Mutations at the interface of an antibody Fv with the RecR Toprim domain

The site on the Toprim domain of recombination protein RecR from Polaromonas naphthalenivorans posed a mixed chemical problem. A binder had to cover nonpolar side chains on loops and helices while accommodating the charged groups and exposed backbone among them. All structures were computed, and every effect on binding came from evaluating a predicted interface rather than from measurement.

Target sequence: SKLCVVETPADQAALERTLAYRGLYFVLMGKLSPLDGVGPNDIGLQKLFDRAVPKDEHGQPLPAASREVQEVILATNFTAEGEATAHVIAQALKSRGMQVTRLARGVP

Starting Fv: VH: QVQLVQSGAEVKKPGASVKVSCKASGYTSSTYGISWVRQAPGQGIEWMGWILSGYDSANYAQKVQGRVTMTTDRSTSTAYMDLRSLRSDDTAVYYCARLKEYEIGGRWYGSSELVWGQGTTVTVSS VL: DVVMTQSPLSLPVTLGQPASISCRSSQSVVDSDGTIKLNWFQQRPGQSPRRLIYKVSNRISGVPDRFSGSGSGTDFTLKISRVEAEDVGFYYCMQSLYLPLTFGGGTKVEIK

Co-folded model of the target and the binder:
Amino acid sequence: SKLCVVETPADQAALERTLAYRGLYFVLMGKLSPLDGVGPNDIGLQKLFDRAVPKDEHGQPLPAASREVQEVILATNFTAEGEATAHVIAQALKSRGMQVTRLARGVP
Amino acid sequence: QVQLVQSGAEVKKPGASVKVSCKASGYTSSTYGISWVRQAPGQGIEWMGWILSGYDSANYAQKVQGRVTMTTDRSTSTAYMDLRSLRSDDTAVYYCARLKEYEIGGRWYGSSELVWGQGTTVTVSS
Amino acid sequence: DVVMTQSPLSLPVTLGQPASISCRSSQSVVDSDGTIKLNWFQQRPGQSPRRLIYKVSNRISGVPDRFSGSGSGTDFTLKISRVEAEDVGFYYCMQSLYLPLTFGGGTKVEIK
Repeated sequence: SKLCVVETPADQAALERTLAYRGLYFVLMGKLSPLDGVGPNDIGLQKLFDRAVPKDEHGQPLPAASREVQEVILATNFTAEGEATAHVIAQALKSRGMQVTRLARGVP
Repeated sequence: QVQLVQSGAEVKKPGASVKVSCKASGYTSSTYGISWVRQAPGQGIEWMGWILSGYDSANYAQKVQGRVTMTTDRSTSTAYMDLRSLRSDDTAVYYCARLKEYEIGGRWYGSSELVWGQGTTVTVSS
Repeated sequence: DVVMTQSPLSLPVTLGQPASISCRSSQSVVDSDGTIKLNWFQQRPGQSPRRLIYKVSNRISGVPDRFSGSGSGTDFTLKISRVEAEDVGFYYCMQSLYLPLTFGGGTKVEIK
């Protein structure tokens, strides 16, 4: 299945109203902000990484065939912070072998 | 408190590249990232991009996209901005900036105050 | 790109008198959570820029309370209640909602 990452519950609701996507959602607790002091630990990025690429009892990432999430769709807004957050998530997940797609147009 | 020290002035010909360094003293953090701006002589300030140092994930201004690479080296607490295919309109003072951080109870937090490097003058002339 | 327009471009002021600098953005700089991504910077002659105010009205620690910011949507103002000699220099607004981050053209404050 696919996991769609959004910034807010309102963004999730807006996407659900389009009826274009019926997969899983992850709602971030905020956005990375190089200028306003919001880092990865403040917005739960580790929780997202563990959700997308869970680990076994020995701390090792599950093989791709065993994962529930096969693709992560980044649907943060096209704002400075939304783009920064999307880039960080994409780089981190791709390095773990996850297929990552940036949504071409975010929620209006 | 962190201080940012940039590399010295550079004189380059069109078509060359320049790599400006920005070394942090005091402490290292990968959390918040480093911003780069430039200021042409007698002109205002232009944002070039930022890099989130823990992930080496950068966003660049479209005007310089394809010619700039921003990196960090955690072992030396140094950020770099590499600008290629230089043109005369790249002549500017280049500044790095990052959030000032503070410690409470052994944890480091970012503030909205920015610490700036002293600037690096890059002159591009034929 | 979001265009930031400042006025006036030059602001001669008498010591001890107020100063007001206007900044207008070409589009809203209000984030979806209501946060307004508008900043003010000072650059004294020969120095690096210095952030004075973030999120419209929040002063950075160490910035004197004679500096204040206000505004909404697309219209913003920086005020200096009583200009001092150390306030000479350039002032820039900057929006941080959309990439690329963009600065206004600057306002030169000088003592007449």

Numbering is sequential along each chain. Binder residues carry the prefix VH or VL, and all others belong to the target.

(1) With VH Gly110Glu, the binder was predicted to rank below the starting design. This CDR-H3 glycine had made no lasting target contact. The glutamate formed a hydrogen bond to the Val38 backbone, while VH Tyr32 lost its packing against Gly37. The new bond may not have repaid that loss and the cost of partly desolvating a carboxylate. The starting design remained the current lead.

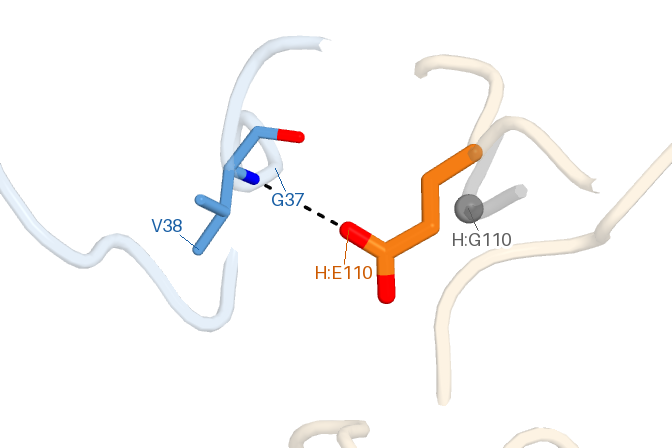
VH Gly110Glu is shown with the old side chain in gray, the new one in orange and target residues Gly37 and Val38 in blue. The close-ups each come from a single predicted structure, whose polar contacts are dashed; the discussion ignores those that don't recur across predictions.

(2) In the VH Gly33Trp mutant, the predicted hold on the target was stronger. Where the CDR-H1 glycine had made no persistent contact, the indole lay against Leu32, Pro34 and Ala84. VH Leu52 also reached Pro40, and VL Lys55 formed a salt bridge with Asp36. Burial of nonpolar surface plausibly outweighed the contacts given up: VH Tyr32 with Gly37, VH Trp50 with Ala84, and the hydrogen bond between the VH Ala58 backbone and His87. This mutant became the current lead.

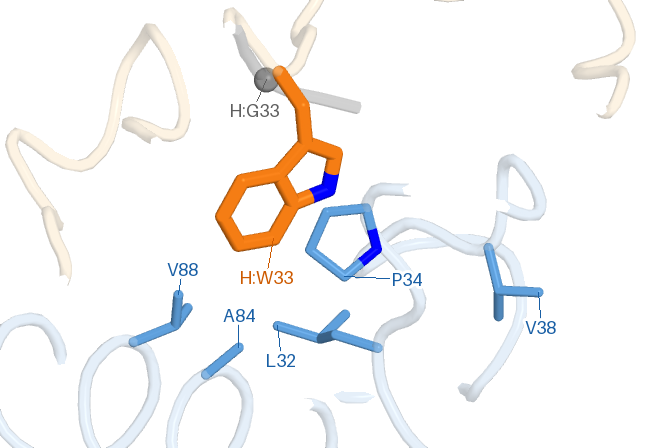
VH Gly33Trp is shown with target Leu32, Pro34, Val38, Ala84 and Val88.

(3) The VH Gly110Glu mutant, now built on the lead carrying VH Trp33, showed essentially unchanged binding in the prediction. The glutamate rested against Gly37, where glycine had made no stable contact. VH Tyr32 had already left Gly37, which may explain why the earlier penalty did not recur. The mutation was not retained.

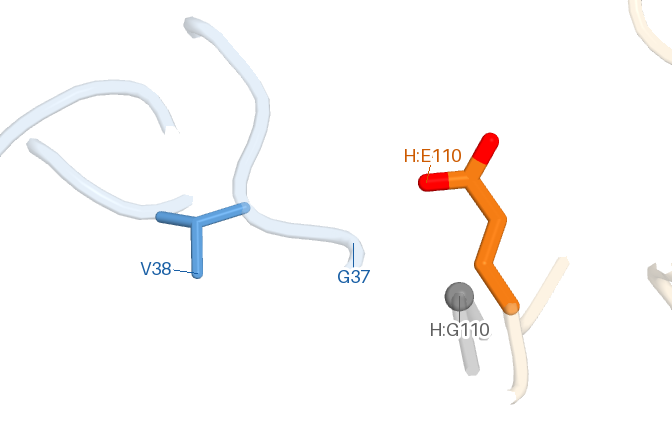
VH Gly110Glu is shown beside target Gly37 and Val38.

(4) With VH Ser57Thr, the binder was expected to rank below the current lead. The CDR-H2 serine had hydrogen-bonded to His87 and the Val88 backbone while touching Val88. Threonine exchanged these bonds for packing across His87, Val88 and Gln91 and a bond from its own backbone to Gln91, and VH Asn59 gained a hydrogen bond to His87. The branched side chain may have fitted awkwardly, although the contacts gave no clear cause. Serine was kept.

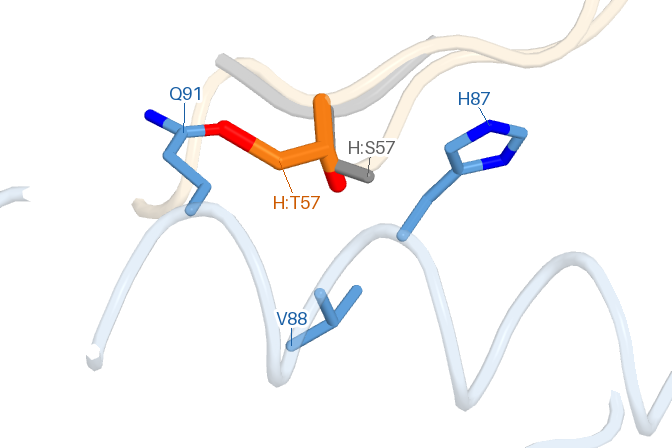
VH Ser57Thr is shown with target His87, Val88 and Gln91.

(5) In the VH Leu52Met mutant, the modelled hold on the target was about the same. Methionine covered Pro40 and Val88 from CDR-H2, as leucine had, suggesting that either aliphatic chain suited this patch. Added contacts of VH Trp33 with Val88 and VH Ser57 with His87 brought no evident benefit, and leucine stayed.

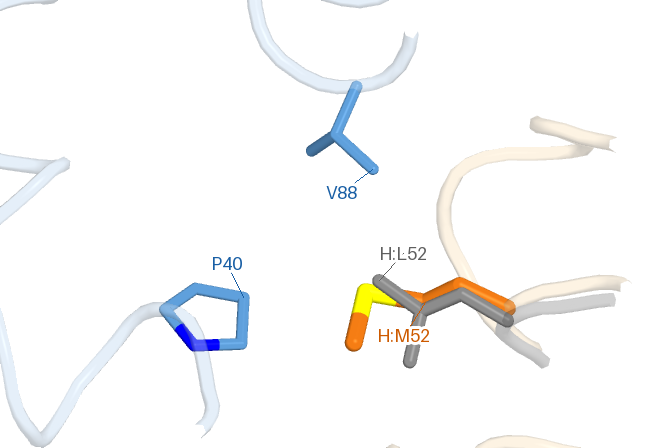
VH Leu52Met is shown with target Pro40 and Val88.

(6) The VH Leu99Ile mutant showed little change in computed binding. Isoleucine preserved this CDR-H3 position's contact with Leu35 and added Gly37, and VH Ser112 met Asp36. However, VL Lys37 and VL Lys55 lost their salt bridges to Asp36. The gains and losses may have cancelled, and the current lead stood.

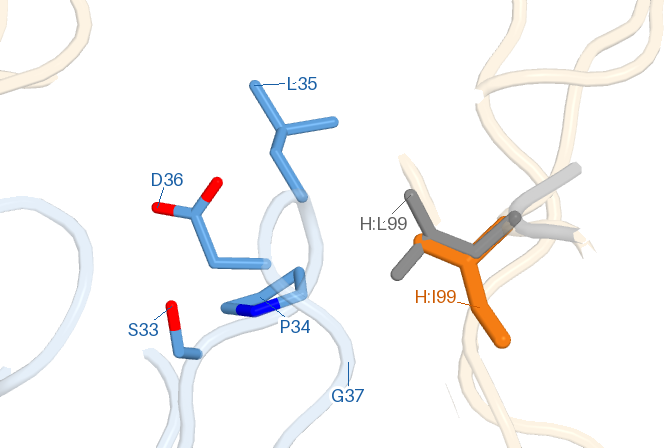
VH Leu99Ile is shown with the target segment from Ser33 to Gly37.

(7) With VH Leu99Pro, the binder was predicted to rank above the current lead. Proline contacted Gly37 in place of Leu35, which VL Leu101 now covered. VH Trp33 gained packing against Ser33 and a hydrogen bond to the Val38 backbone. Isoleucine had also reached Gly37, and the same lysine salt bridges were lost here, so neither change distinguished the two mutants. The compact, backbone-restricting ring may instead have let neighbouring residues fit the target loop more closely. This mutant, carrying VH Gly33Trp + VH Leu99Pro, became the current lead.

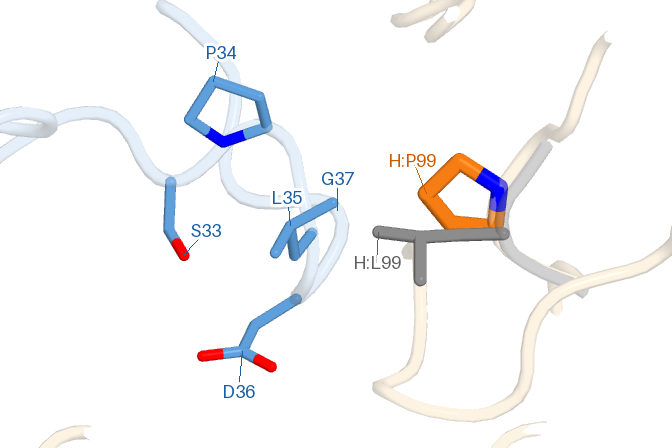
VH Leu99Pro is shown with target Ser33, Pro34, Leu35, Asp36 and Gly37.

(8) In the VL Tyr54Met mutant, the predicted hold on the target was effectively unchanged. Both side chains only grazed Asp36 from this framework position, so the aromatic ring and hydroxyl probably contributed little. The mutation was not carried forward.

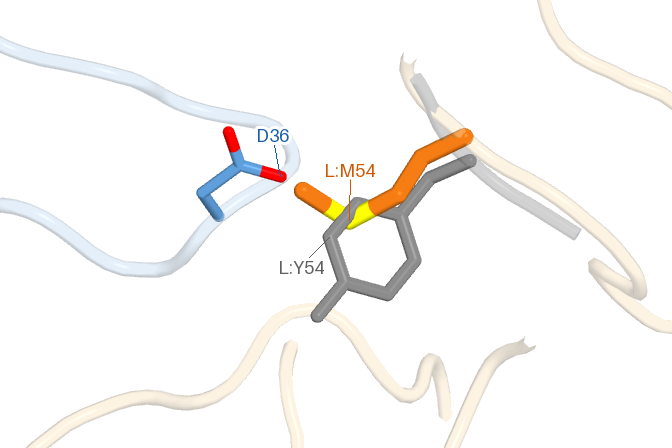
VL Tyr54Met is shown beside target Asp36.

(9) The VH Tyr55Leu mutant showed similar modelled binding to the current lead. The CDR-H2 tyrosine had lain across Pro40, Val88 and Ala92, whereas leucine merely brushed Val88 and Gln91. VH Trp33 gained contact with Gly37, but it was unclear whether this made up for the lost packing. Tyrosine was retained.

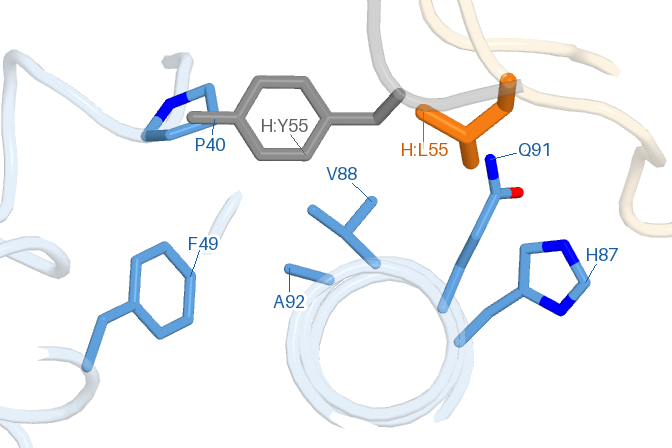
VH Tyr55Leu is shown with target Pro40, Phe49, His87, Val88, Gln91 and Ala92.

(10) With VH Ser112Asp, the binder was expected to rank alongside the current lead. The CDR-H3 serine's hydrogen bond to Asp36 disappeared, leaving the aspartate in marginal contact with Leu35 and Asp36. That bond appeared dispensable, and the loose approach may have limited repulsion between the carboxylates. Serine remained in place.

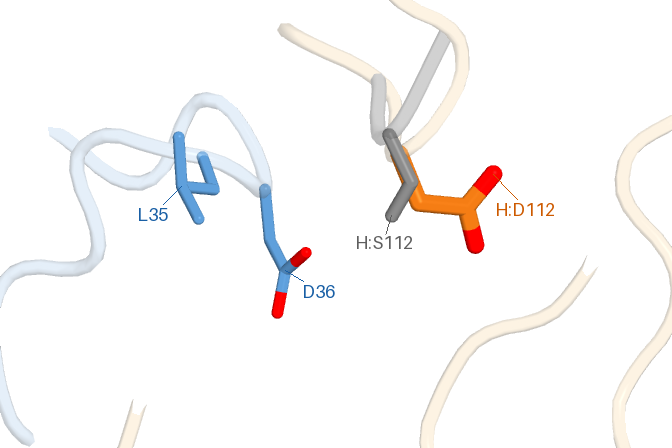
VH Ser112Asp is shown with target Leu35 and Asp36.

(11) In the VH Ser57Ala mutant, the computed hold on the target was much the same. Alanine gave up the hydrogen bond to the Val88 backbone and sat against His87, Val88 and Gln91. The hydroxyl thus seemed unnecessary, and threonine's earlier penalty may have reflected its shape, although it was tested in a different background. The current lead was kept.

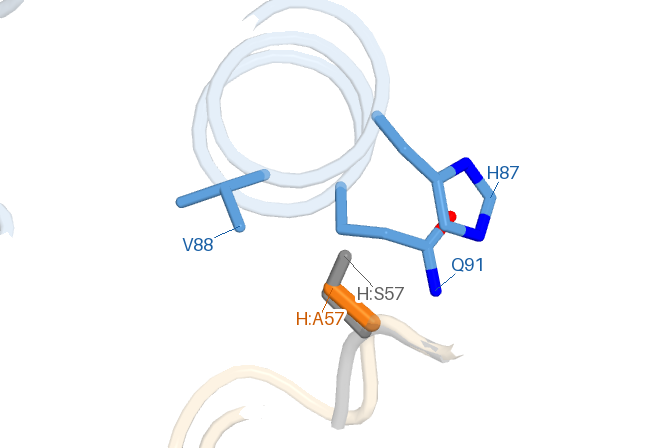
VH Ser57Ala is shown with target His87, Val88 and Gln91.

(12) The VL Tyr98His mutant showed no appreciable change in predicted binding. The CDR-L3 tyrosine had leaned on Thr79, while the smaller, more polar imidazole only skimmed Ala80. This suggested that the ring's contact with Thr79 mattered little. Histidine was not adopted.

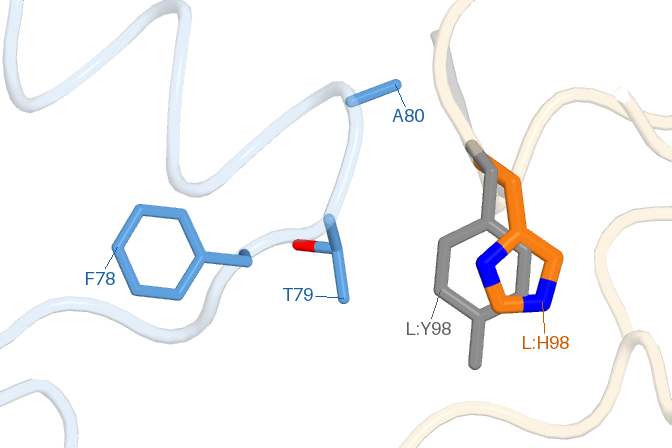
VL Tyr98His is shown with target Phe78, Thr79 and Ala80.

(13) With VL Tyr98Phe, the binder was predicted to rank level with the current lead. Phenylalanine preserved the Thr79 contact without the hydroxyl. Together with the histidine result, this pointed to a position tolerant of different rings, and tyrosine stayed.

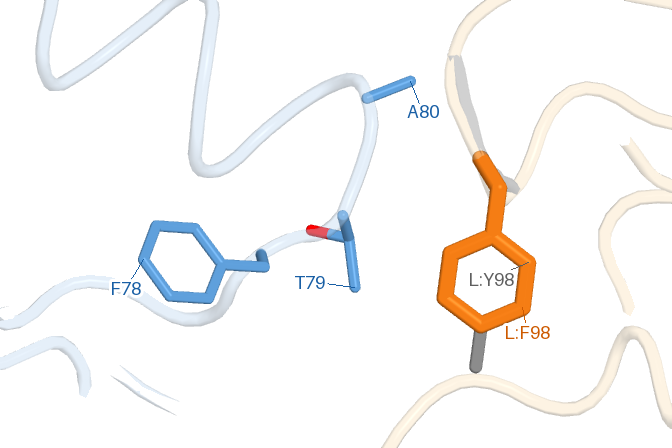
VL Tyr98Phe is shown beside target Phe78, Thr79 and Ala80.

(14) In the VH Gly110Arg mutant, the modelled hold on the target was about unchanged. Glycine had scarcely reached Asp36 and Gly37. Arginine lay against Gly37, hydrogen-bonded to its backbone and formed a salt bridge with Asp42. VH Pro99 added contacts with Leu35 and Asp36, while VH Trp33 lost Ser33. The cost of desolvating and ordering a long, charged side chain may have offset the gains. Glycine was retained.

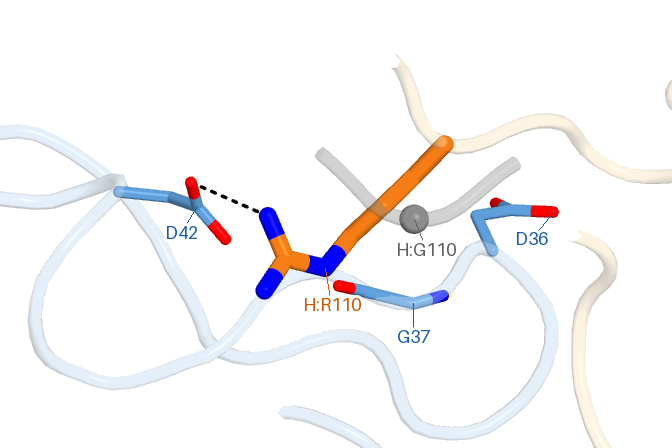
VH Gly110Arg is shown with target Asp36, Gly37 and Asp42.

The best design overall carried VH Gly33Trp + VH Leu99Pro. It ranked far above the start in predicted binding, and its interface was modelled with confidence.

Final Fv: VH: QVQLVQSGAEVKKPGASVKVSCKASGYTSSTYWISWVRQAPGQGIEWMGWILSGYDSANYAQKVQGRVTMTTDRSTSTAYMDLRSLRSDDTAVYYCARPKEYEIGGRWYGSSELVWGQGTTVTVSS VL: DVVMTQSPLSLPVTLGQPASISCRSSQSVVDSDGTIKLNWFQQRPGQSPRRLIYKVSNRISGVPDRFSGSGSGTDFTLKISRVEAEDVGFYYCMQSLYLPLTFGGGTKVEIK

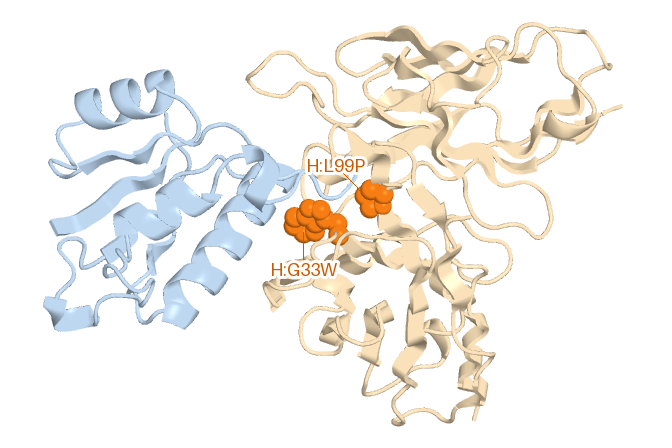
The final complex is shown with the target in pale blue, the binder in pale orange and the side chains that differ from the start as orange spheres.

The predictions favored a close, largely nonpolar fit around the target loop from Leu32 to Val38. This came from a large aromatic able to hydrogen-bond to backbone at VH position 33, and proline rather than leucine or isoleucine at VH position 99. Supporting contacts, untested by mutation, included VH Trp50 over Pro34, Leu35, Ala80 and Ala84, and VL Leu97 and VL Leu99 around Ala80. Complementary charges paired VL Asp31 with Lys31, VL Lys37 with Glu81, and VL Arg51 with Asp36.

Near Val88, the predictions accepted leucine or methionine at VH position 52 and a small serine or alanine at VH position 57. They disfavored threonine at the latter site and, in the starting background, glutamate at VH position 110. Adding charge at VH positions 110 or 112 brought no predicted gain, even when a new salt bridge formed.